The target is chorismate mutase from Eubacterium.

Target sequence: MAKSIEEIRARIDAVDAEMRALFEERLDLVYQVAEYKFTNHGEIFDPKREAEVVKKHTEKLENADYKKYYAEFIHAVMDQSKRVQQAYIDGQDAKKD

Starting minibinder sequence: SEAEELKELIEEDLEEGKYNIALLFAMVMFYEYLEDEEIYAKAVEYLEEVLEKKEKVAEENGDEEGLKQVKEAKEYFEKAIEEKENQ

Predicted complex (target, then binder):
């Protein structure tokens, strides 16, 4: 039987709630990465790591038609992560230890 | 092949003006084929082309943060390419 648009939207809302929880968990981990980089003088820009992430997850997509949509998604996620890390490190430098 | 798939993805993204995505796949190609001189050379060509196009877009839009990021990436890959060629 075909699903109604209301049923589809309800399912999307549930998916979005799960994505929100994972987003918060991921961002908490990004702050830990930023702290590590601040302490160890690590670089935020890491193209080899970015390439590894993209390759690993695009290979695991069950629907190959989603690959380029996923690349757009993961680019935005990694870009935000780098911006958060930069802001954290900048804030720590201003505090002087 | 994986290399041909990457070439098609990069070229499609370049034609569509999706330079951020083209860069990601060019970087995958660069690191996956370091030991294949022909494919590596093509990955370097893609990296340079994508970064030049990203630079032009950033300049046209007055995107100072984007321009800073492009210059950082250009410097990074120029160094990485030079180090490989000196081995």
């Amino acid at each position: 039987m075909a699903k109604s648009i209301e049923e589809i939207r309800a399912r999307i809302d549930a998916v979005d709630a799960e994505m929100r929880a994972l987003f918060e968990e991921r961002l908490d981990l990004v702050y830990q990465v930023a702290e590590y980089k601040f302490t160890n003088h690590g670089e935020i820009f890491d193209p080899k790591r970015e390439a590894e992430v993209v390759k690993k997850h695009t290979e695991k997509l069950e629907n190959a038609d989603y690959k380029k949509y996923y690349a757009e998604f993961i680019h935005a996620v990694m870009d935000q992560s780098k911006r958060v890390q930069q802001a954290y490190i900048d804030g720590q430098d201003a505090k002087k230890d | 092949s994986e290399a041909e798939e990457l070439k098609e993805l990069i070229e499609e993204d370049l034609e569509e003006g999706k330079y951020n995505i083209a860069l990601l796949f060019a970087m995958v190609m660069f690191y996956e084929y370091l030991e294949d001189e022909e494919i590596y050379a093509k990955a370097v060509e893609y990296l340079e082309e994508v970064l030049e196009k990203k630079e032009k877009v950033a300049e046209e839009n007055g995107d100072e943060e984007g321009l800073k990021q492009v210059k950082e990436a250009k410097e990074y890959f120029e160094k990485a390419i030079e180090e490989k060629e000196n081995q």

All structures and binding effects described here are computed predictions, and none has been measured.

## Design 1: Tyr31Phe/Gln69Glu

The binder's Tyr31, in helix 2, rests against target Pro47 and Lys48, while its Gln69, in helix 4, grazes target Asp79. Tyr31Phe/Gln69Glu is predicted to favor binding, and this design becomes the reference. Phe31 keeps the old contacts and adds target Ala51, whereas Glu69 brings a negative charge near Asp79. A ring without a hydroxyl may better suit the nonpolar proline and alanine, though neither swap is tested alone.

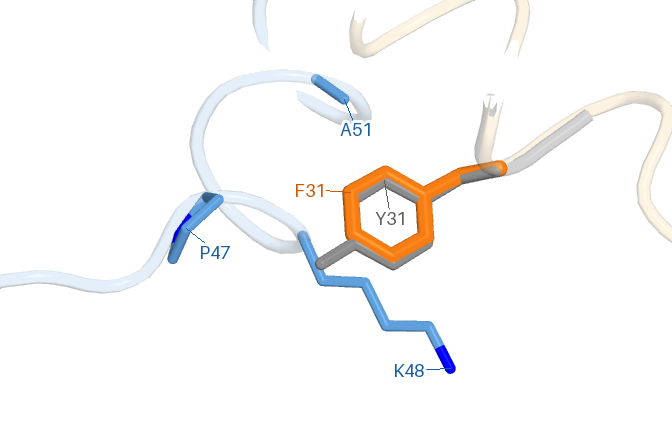
Tyr31Phe beside target Pro47, Lys48 and Ala51, with the old side chain gray, the new one orange and target residues blue. The close-ups each come from a single predicted structure, whose polar contacts are dashed; the description keeps to bonds found in a majority of the models.

## Design 2: Glu2Tyr/Gly66Gln

In helix 1 of the binder, Glu2 forms a salt bridge with target Lys55 and lies near the similarly charged Glu59. Gly66, in helix 4, has no lasting contact with the target. Predicted binding with Glu2Tyr/Gly66Gln worsens sharply, so the reference stays. The variant cannot be placed reliably on the target, leaving no contacts to explain the result.

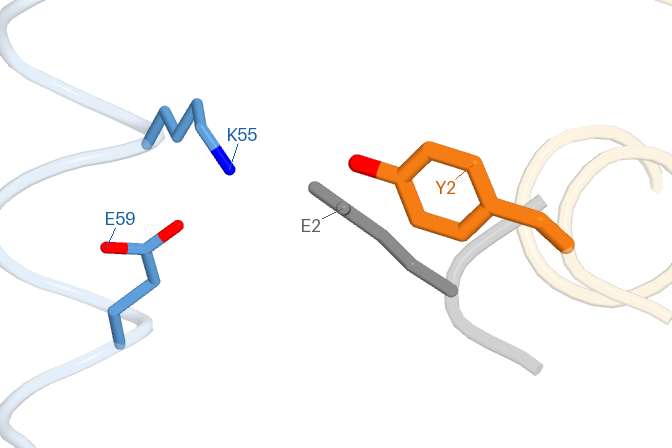
Glu2Tyr near target Lys55 and Glu59, overlaid on the earlier design's pose.

## Design 3: Phe31Ala/Glu72Phe

The binder's Phe31 covers target Pro47, Lys48 and Ala51. Its Glu72, in helix 4, touches target Phe45 near the acidic Glu43. With Phe31Ala/Glu72Phe, the binder ends up binding far worse in the prediction, and both swaps are dropped. No dependable complex emerges. Alanine probably leaves bare the surface that the ring covered, though position 72 may contribute.

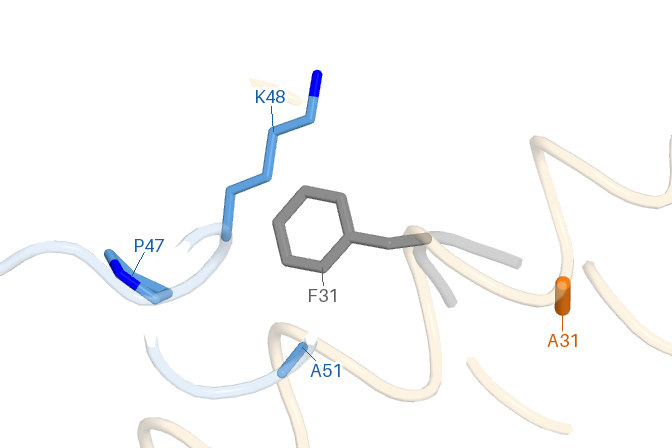
Phe31Ala with target Pro47, Lys48 and Ala51, superimposed on the earlier design's pose.

## Design 4: Glu16Phe/Glu72His

The binder's Glu16, in helix 1, pairs with target Lys68, and its Glu72 leans on target Phe45. I'd call Glu16Phe/Glu72His a heavy loser for predicted binding, and the reference stands. The binding mode becomes uncertain. Phenylalanine cannot form a salt bridge with lysine, which may account for part of the loss.

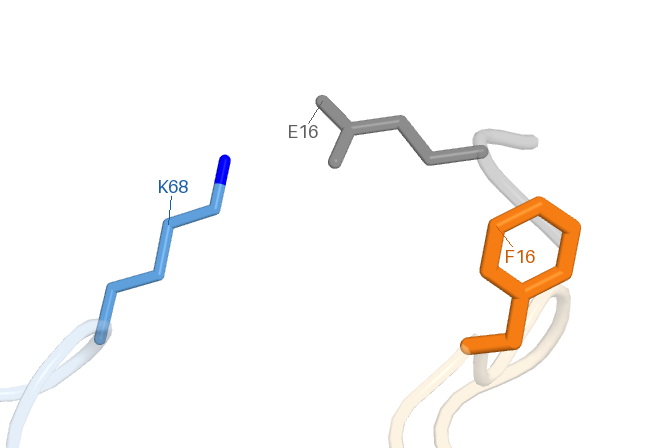
Glu16Phe beside target Lys68, overlaid on the earlier design's pose.

## Design 5: Met27Arg/Glu32Asp

In helix 2 of the binder, Met27 contacts target Pro47, and Glu32 lies along target Lys55 in a salt bridge. Following Met27Arg/Glu32Asp, the target is expected to be bound far worse than by the reference, which is kept. The model finds no convincing arrangement. Arginine puts charge against a nonpolar ring, and the shorter aspartate may struggle to reach the lysine.

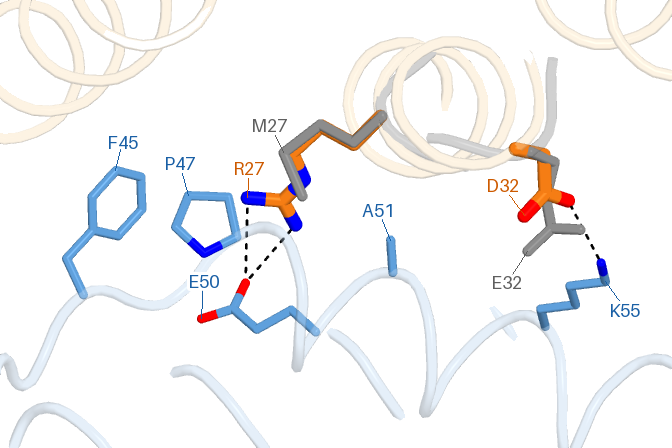
Met27Arg/Glu32Asp with target Phe45, Pro47, Glu50, Ala51 and Lys55.

## Design 6: Glu72Arg/Ala73Pro

The binder's Glu72 and Ala73 both touch Phe45 in a target loop, with Glu72 also near target Glu43. When introduced into this binder, Glu72Arg/Ala73Pro impairs predicted binding and is set aside. Both new residues still meet Phe45, and the like-charge pairing disappears, so the contacts do not explain the decline. Proline lacks a backbone amide hydrogen and may distort helix 4.

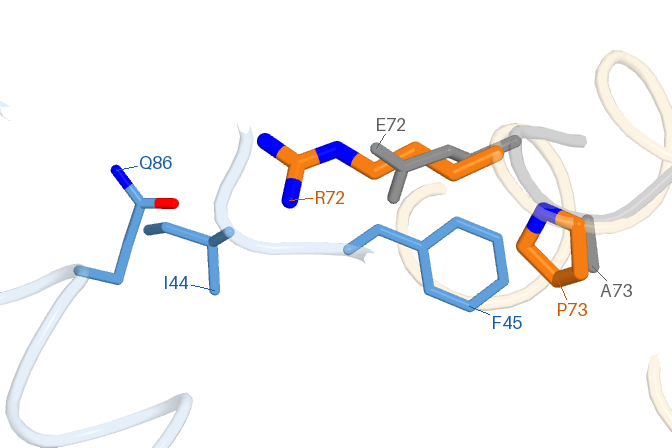
Glu72Arg/Ala73Pro with target Ile44, Phe45 and Gln86.

## Design 7: Leu24Gly/Lys42Gln

The binder's Leu24, in helix 2, nestles among target Val54, His75 and Met78. Its Lys42, in helix 3, has no regular target partner. Leu24Gly/Lys42Gln strongly disfavors binding in the model, and the reference is unchanged. No trustworthy placement results. Glycine is the likelier cause, since it removes a hydrophobic side chain from the interface and tends to loosen helices.

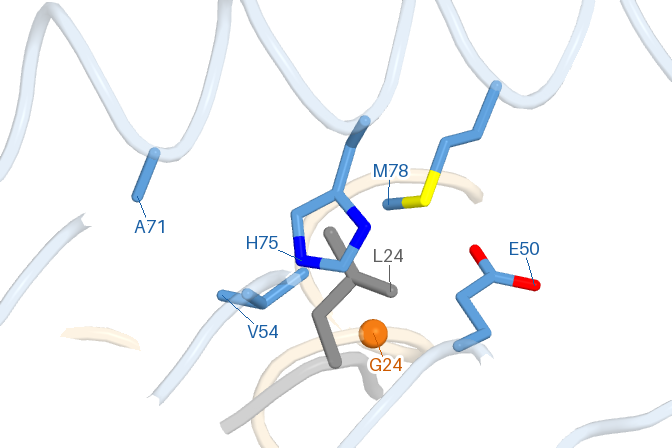
Leu24Gly among target Glu50, Val54, Ala71, His75 and Met78.

## Design 8: Ile21Val/Met27Glu

The binder's Ile21, in helix 2, touches target Ala71, Glu72 and His75, and its Met27 meets target Pro47. Computed binding with Ile21Val/Met27Glu worsens, so neither swap is kept. Val21 no longer reaches His75, and Glu27 gives up Pro47 while sitting near target Glu50. Binder Phe31 also loses target Ala51, and binder Glu32 loses its salt bridge to Lys55. Trading a nonpolar contact for charge repulsion at position 27 is a plausible cause.

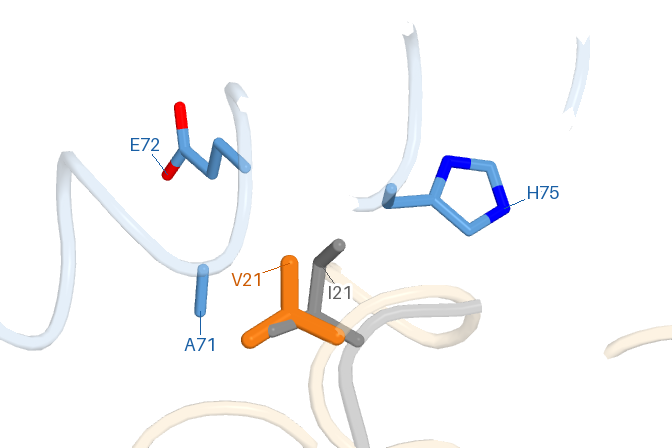
Ile21Val beside target Ala71, Glu72 and His75.

## Design 9: Phe31Met/Ala73Ser

The binder's Phe31 spans target Pro47, Lys48 and Ala51, and its Ala73 adjoins target Phe45. As for Phe31Met/Ala73Ser, the binder is predicted to end up binding much worse, and the reference holds. Its position on the target is unresolved. Flexible methionine may be a poor substitute for a flat ring, and serine adds polarity beside an aromatic group.

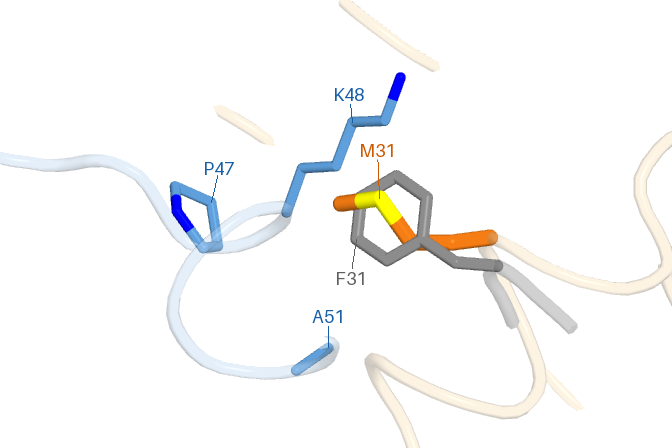
Phe31Met with target Pro47, Lys48 and Ala51.

## Design 10: Glu5Ile/Leu24Phe

The binder's Glu5, in helix 1, pairs with target Lys67, while its Leu24 contacts target Val54, His75 and Met78. I'd call Glu5Ile/Leu24Phe a big loser for modelled binding, and it is discarded. Ile5 has no stable partner, but Phe24 retains leucine's neighbors. Binder Phe25 gains target Glu72 and binder Met27 gains target Phe45, while the salt bridges from binder Glu2 to Lys55 and binder Lys18 to target Glu72 vanish. The larger ring may shift the binder at the expense of its charge pairs.

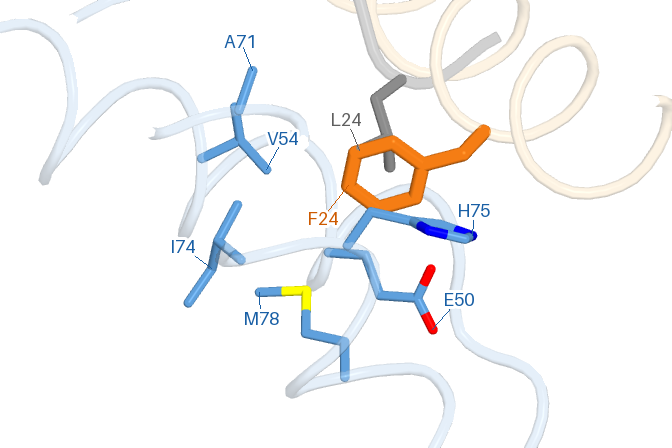
Leu24Phe among target Glu50, Val54, Ala71, Ile74, His75 and Met78.

## Design 11: Glu16Trp/Leu24Val

The binder's Glu16 bridges to target Lys68, and its Leu24 sits against target Val54, His75 and Met78. Following Glu16Trp/Leu24Val, the target is predicted to be bound much worse than by the reference, which remains. The complex is too uncertain to read. Tryptophan forfeits the salt bridge, and valine is shorter and less suited to helices than leucine, so either could be responsible.

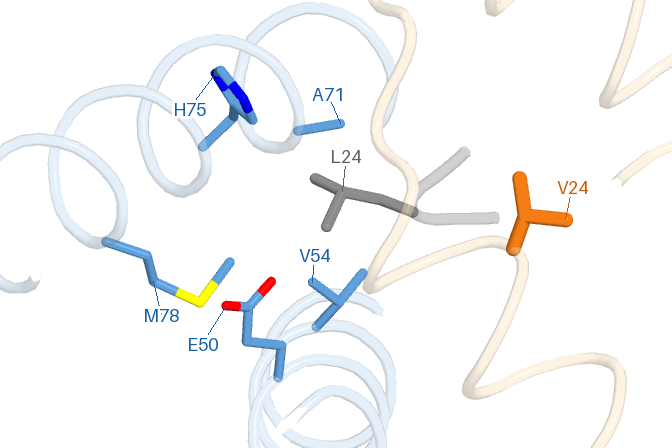
Leu24Val with target Glu50, Val54, Ala71, His75 and Met78, laid over the earlier design's pose.

## Design 12: Phe31Tyr/Glu65Arg

The binder's Phe31 contacts target Pro47, Lys48 and Ala51, and its Glu65, in helix 4, pairs with target Arg83. When introduced, Phe31Tyr/Glu65Arg severely impairs predicted binding and is not adopted. Tyr31 touches only Lys48, and Arg65 faces Arg83 with the same charge. The salt bridges from binder Glu2 to Lys55 and binder Glu5 to Lys67 also disappear. Since tyrosine reaches Pro47 in the starting design, the charge reversal probably adds to the disruption.

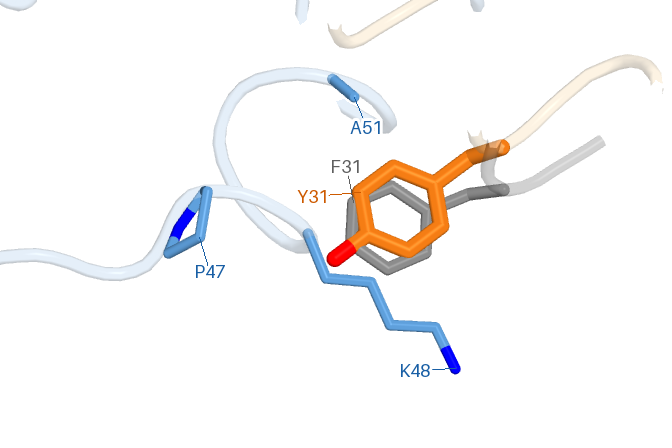
Phe31Tyr beside target Pro47, Lys48 and Ala51.

## Design 13: Glu72Gln/Tyr76His

In helix 4 of the binder, Glu72 touches target Phe45 near Glu43, and Tyr76 spans target Phe45 and Pro47. Glu72Gln/Tyr76His is computed to disfavor binding, leaving the reference in place. Both new residues keep Phe45, but His76 loses Pro47. The smaller, more polar ring may cost more than neutralizing position 72 returns.

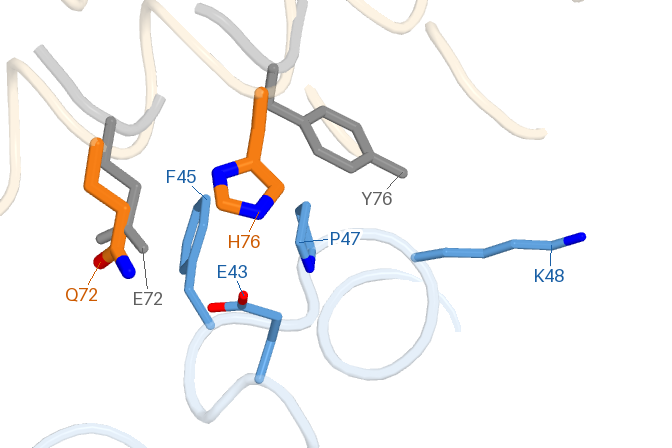
Glu72Gln/Tyr76His with target Glu43, Phe45, Pro47 and Lys48.

## Design 14: Glu2Tyr/Phe31Leu

The binder's Glu2 pairs with target Lys55 near Glu59, and its Phe31 lies over target Pro47, Lys48 and Ala51. Predicted binding with Glu2Tyr/Phe31Leu worsens greatly, and the pair is dropped. No reliable binding mode appears. Leucine may cover this patch less well than a ring, but its effect cannot be separated from that of Tyr2.

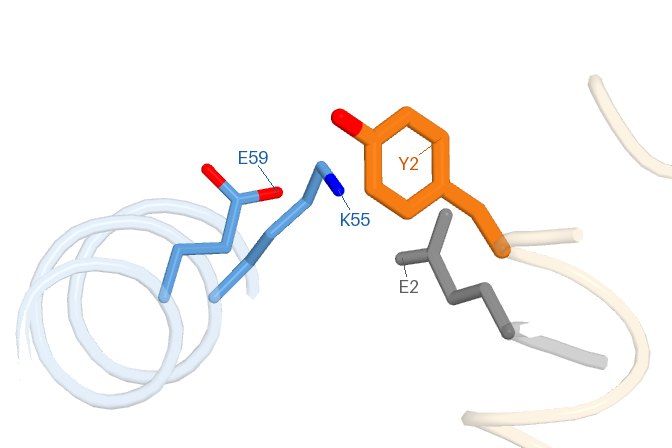
Glu2Tyr near target Lys55 and Glu59, superimposed on the earlier design's pose.

## Design 15: Met27Asn/Phe77Tyr

The binder's Met27 and its helix 4 residue Phe77 both touch target Pro47. With Met27Asn/Phe77Tyr, the binder ends up binding worse in the model, so the reference continues. Both retain Pro47, and Asn27 hydrogen bonds to its backbone. Binder Tyr76 also bonds to the backbone of target Lys48, and binder Leu24 gains target Ala71. However, binder Glu5, Glu12 and Lys18 lose their salt bridges to target Lys67, Lys68 and Glu72, respectively. Local gains apparently fail to repay losses across the interface.

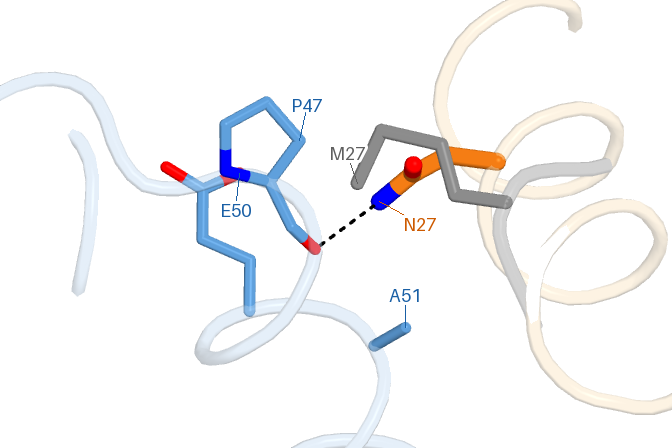
Met27Asn beside target Pro47, Glu50 and Ala51.

## Design 16: Lys18Arg/Val28Phe

Lys18, in a binder loop, pairs with target Glu72 and lies near target Lys68. Binder Val28, in helix 2, fits against target Ala51, Val54 and Lys55. I'd call Lys18Arg/Val28Phe a major loser for predicted binding, and neither swap carries forward. The variant has no well-defined placement. Arginine preserves the charge, so crowding by the bulky phenylalanine seems the likelier problem.

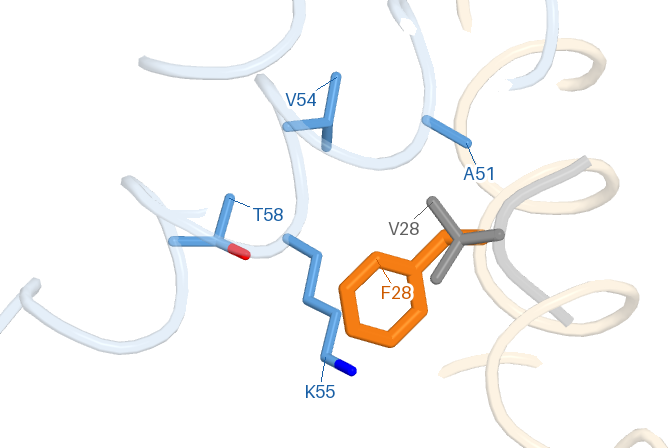
Val28Phe against target Ala51, Val54, Lys55 and Thr58.

## Design 17: Glu2Tyr/Ile21Ala

The binder's Glu2 bridges to target Lys55 near Glu59, and its Ile21 contacts target Ala71, Glu72 and His75. Following Glu2Tyr/Ile21Ala, the target is expected to be bound better than by the reference, and this design takes over that role. Tyr2 lies against Lys55 without the repulsion from Glu59. Ala21 keeps Ala71 and Glu72, loses His75, and hydrogen bonds through its backbone to target Glu72, which loses its salt bridge with binder Lys18.

A small side chain may let helix 2 approach more closely. Glu2Tyr also appears in designs 2 and 14, which points toward Ile21Ala or the combination as the source of the gain.

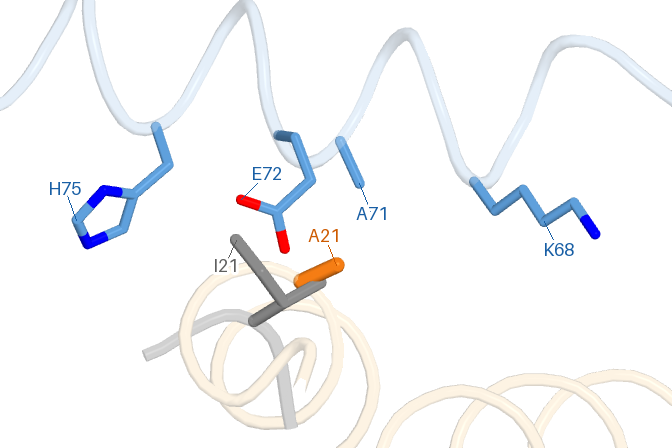
Ile21Ala with target Lys68, Ala71, Glu72 and His75.

## Design 18: Asp13Ser/Gly66Gln

The binder's Asp13, in helix 1, only brushes target Lys68, and its Gly66 makes no sustained target contact. When introduced into this binder, Asp13Ser/Gly66Gln improves predicted binding, giving a new reference. Neither position gains a partner, but binder Leu9 now meets target Lys67, and binder Lys18 rests against target Lys68 and Tyr69.

The effect seems indirect, and the contacts do not reveal which swap drives it. Tyr2 and Gln66 are now together as in design 2, so their effect appears to depend on the surrounding sequence.

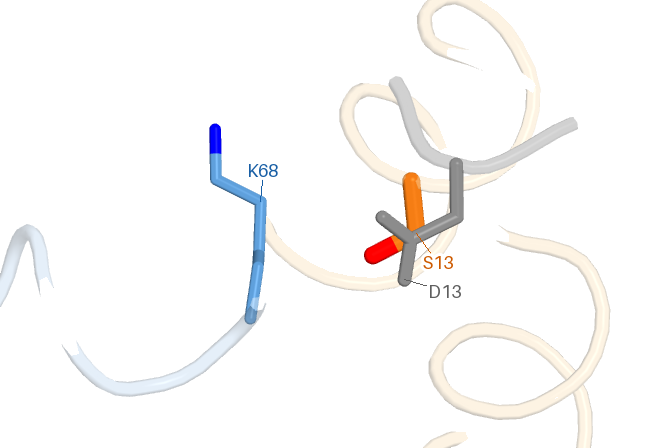
Asp13Ser beside target Lys68.

## The resulting binder

Design 18 is the best overall, with a confidently modelled interface and far better predicted binding than the start. It carries Glu2Tyr/Asp13Ser/Ile21Ala/Tyr31Phe/Gly66Gln/Gln69Glu.

Final sequence: SYAEELKELIEESLEEGKYNAALLFAMVMFFEYLEDEEIYAKAVEYLEEVLEKKEKVAEENGDEEQLKEVKEAKEYFEKAIEEKENQ

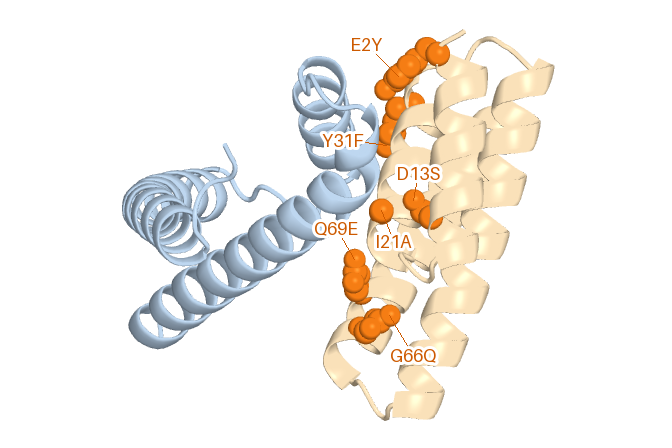
The whole final complex, with the target pale blue, the binder pale orange and side chains that differ from the start as orange spheres.

## What this target wants

Because every design changes a pair of residues, preferences at single positions are inferences. The predictions favor a largely nonpolar face on binder helix 2, fitted closely in size. Leu24 meets target Val54, Ala71, His75 and Met78, with Phe25 and compact Val28 extending the contact along the target's helices. Met27 and an aromatic Phe31 cover target Pro47. Small Ala21 and polar Asn20 supply hydrogen bonds to target Glu72, with Asn20 also bonding to His75. From binder helix 4, Glu72, Tyr76 and Phe77 engage the target's Phe45 and Pro47 patch.

Around this core, the predictions favor acidic binder residues facing basic target residues: Glu5 at Lys67, Glu12 and Glu16 at Lys68, Glu32 at Lys55, and Glu65 at Arg83. Not every salt bridge is needed, since the final design does without those from binder positions 2 and 18.

On the binder, the predictions argue against shrinking or enlarging Leu24, adding bulk at 28, placing polar or charged residues at 27, and losing the ring at 31. They also discourage aromatics at 16, proline or serine at 73, histidine at 76 and a positive charge at 65. None of the replacements for binder Glu72 appears in a design with better predicted binding.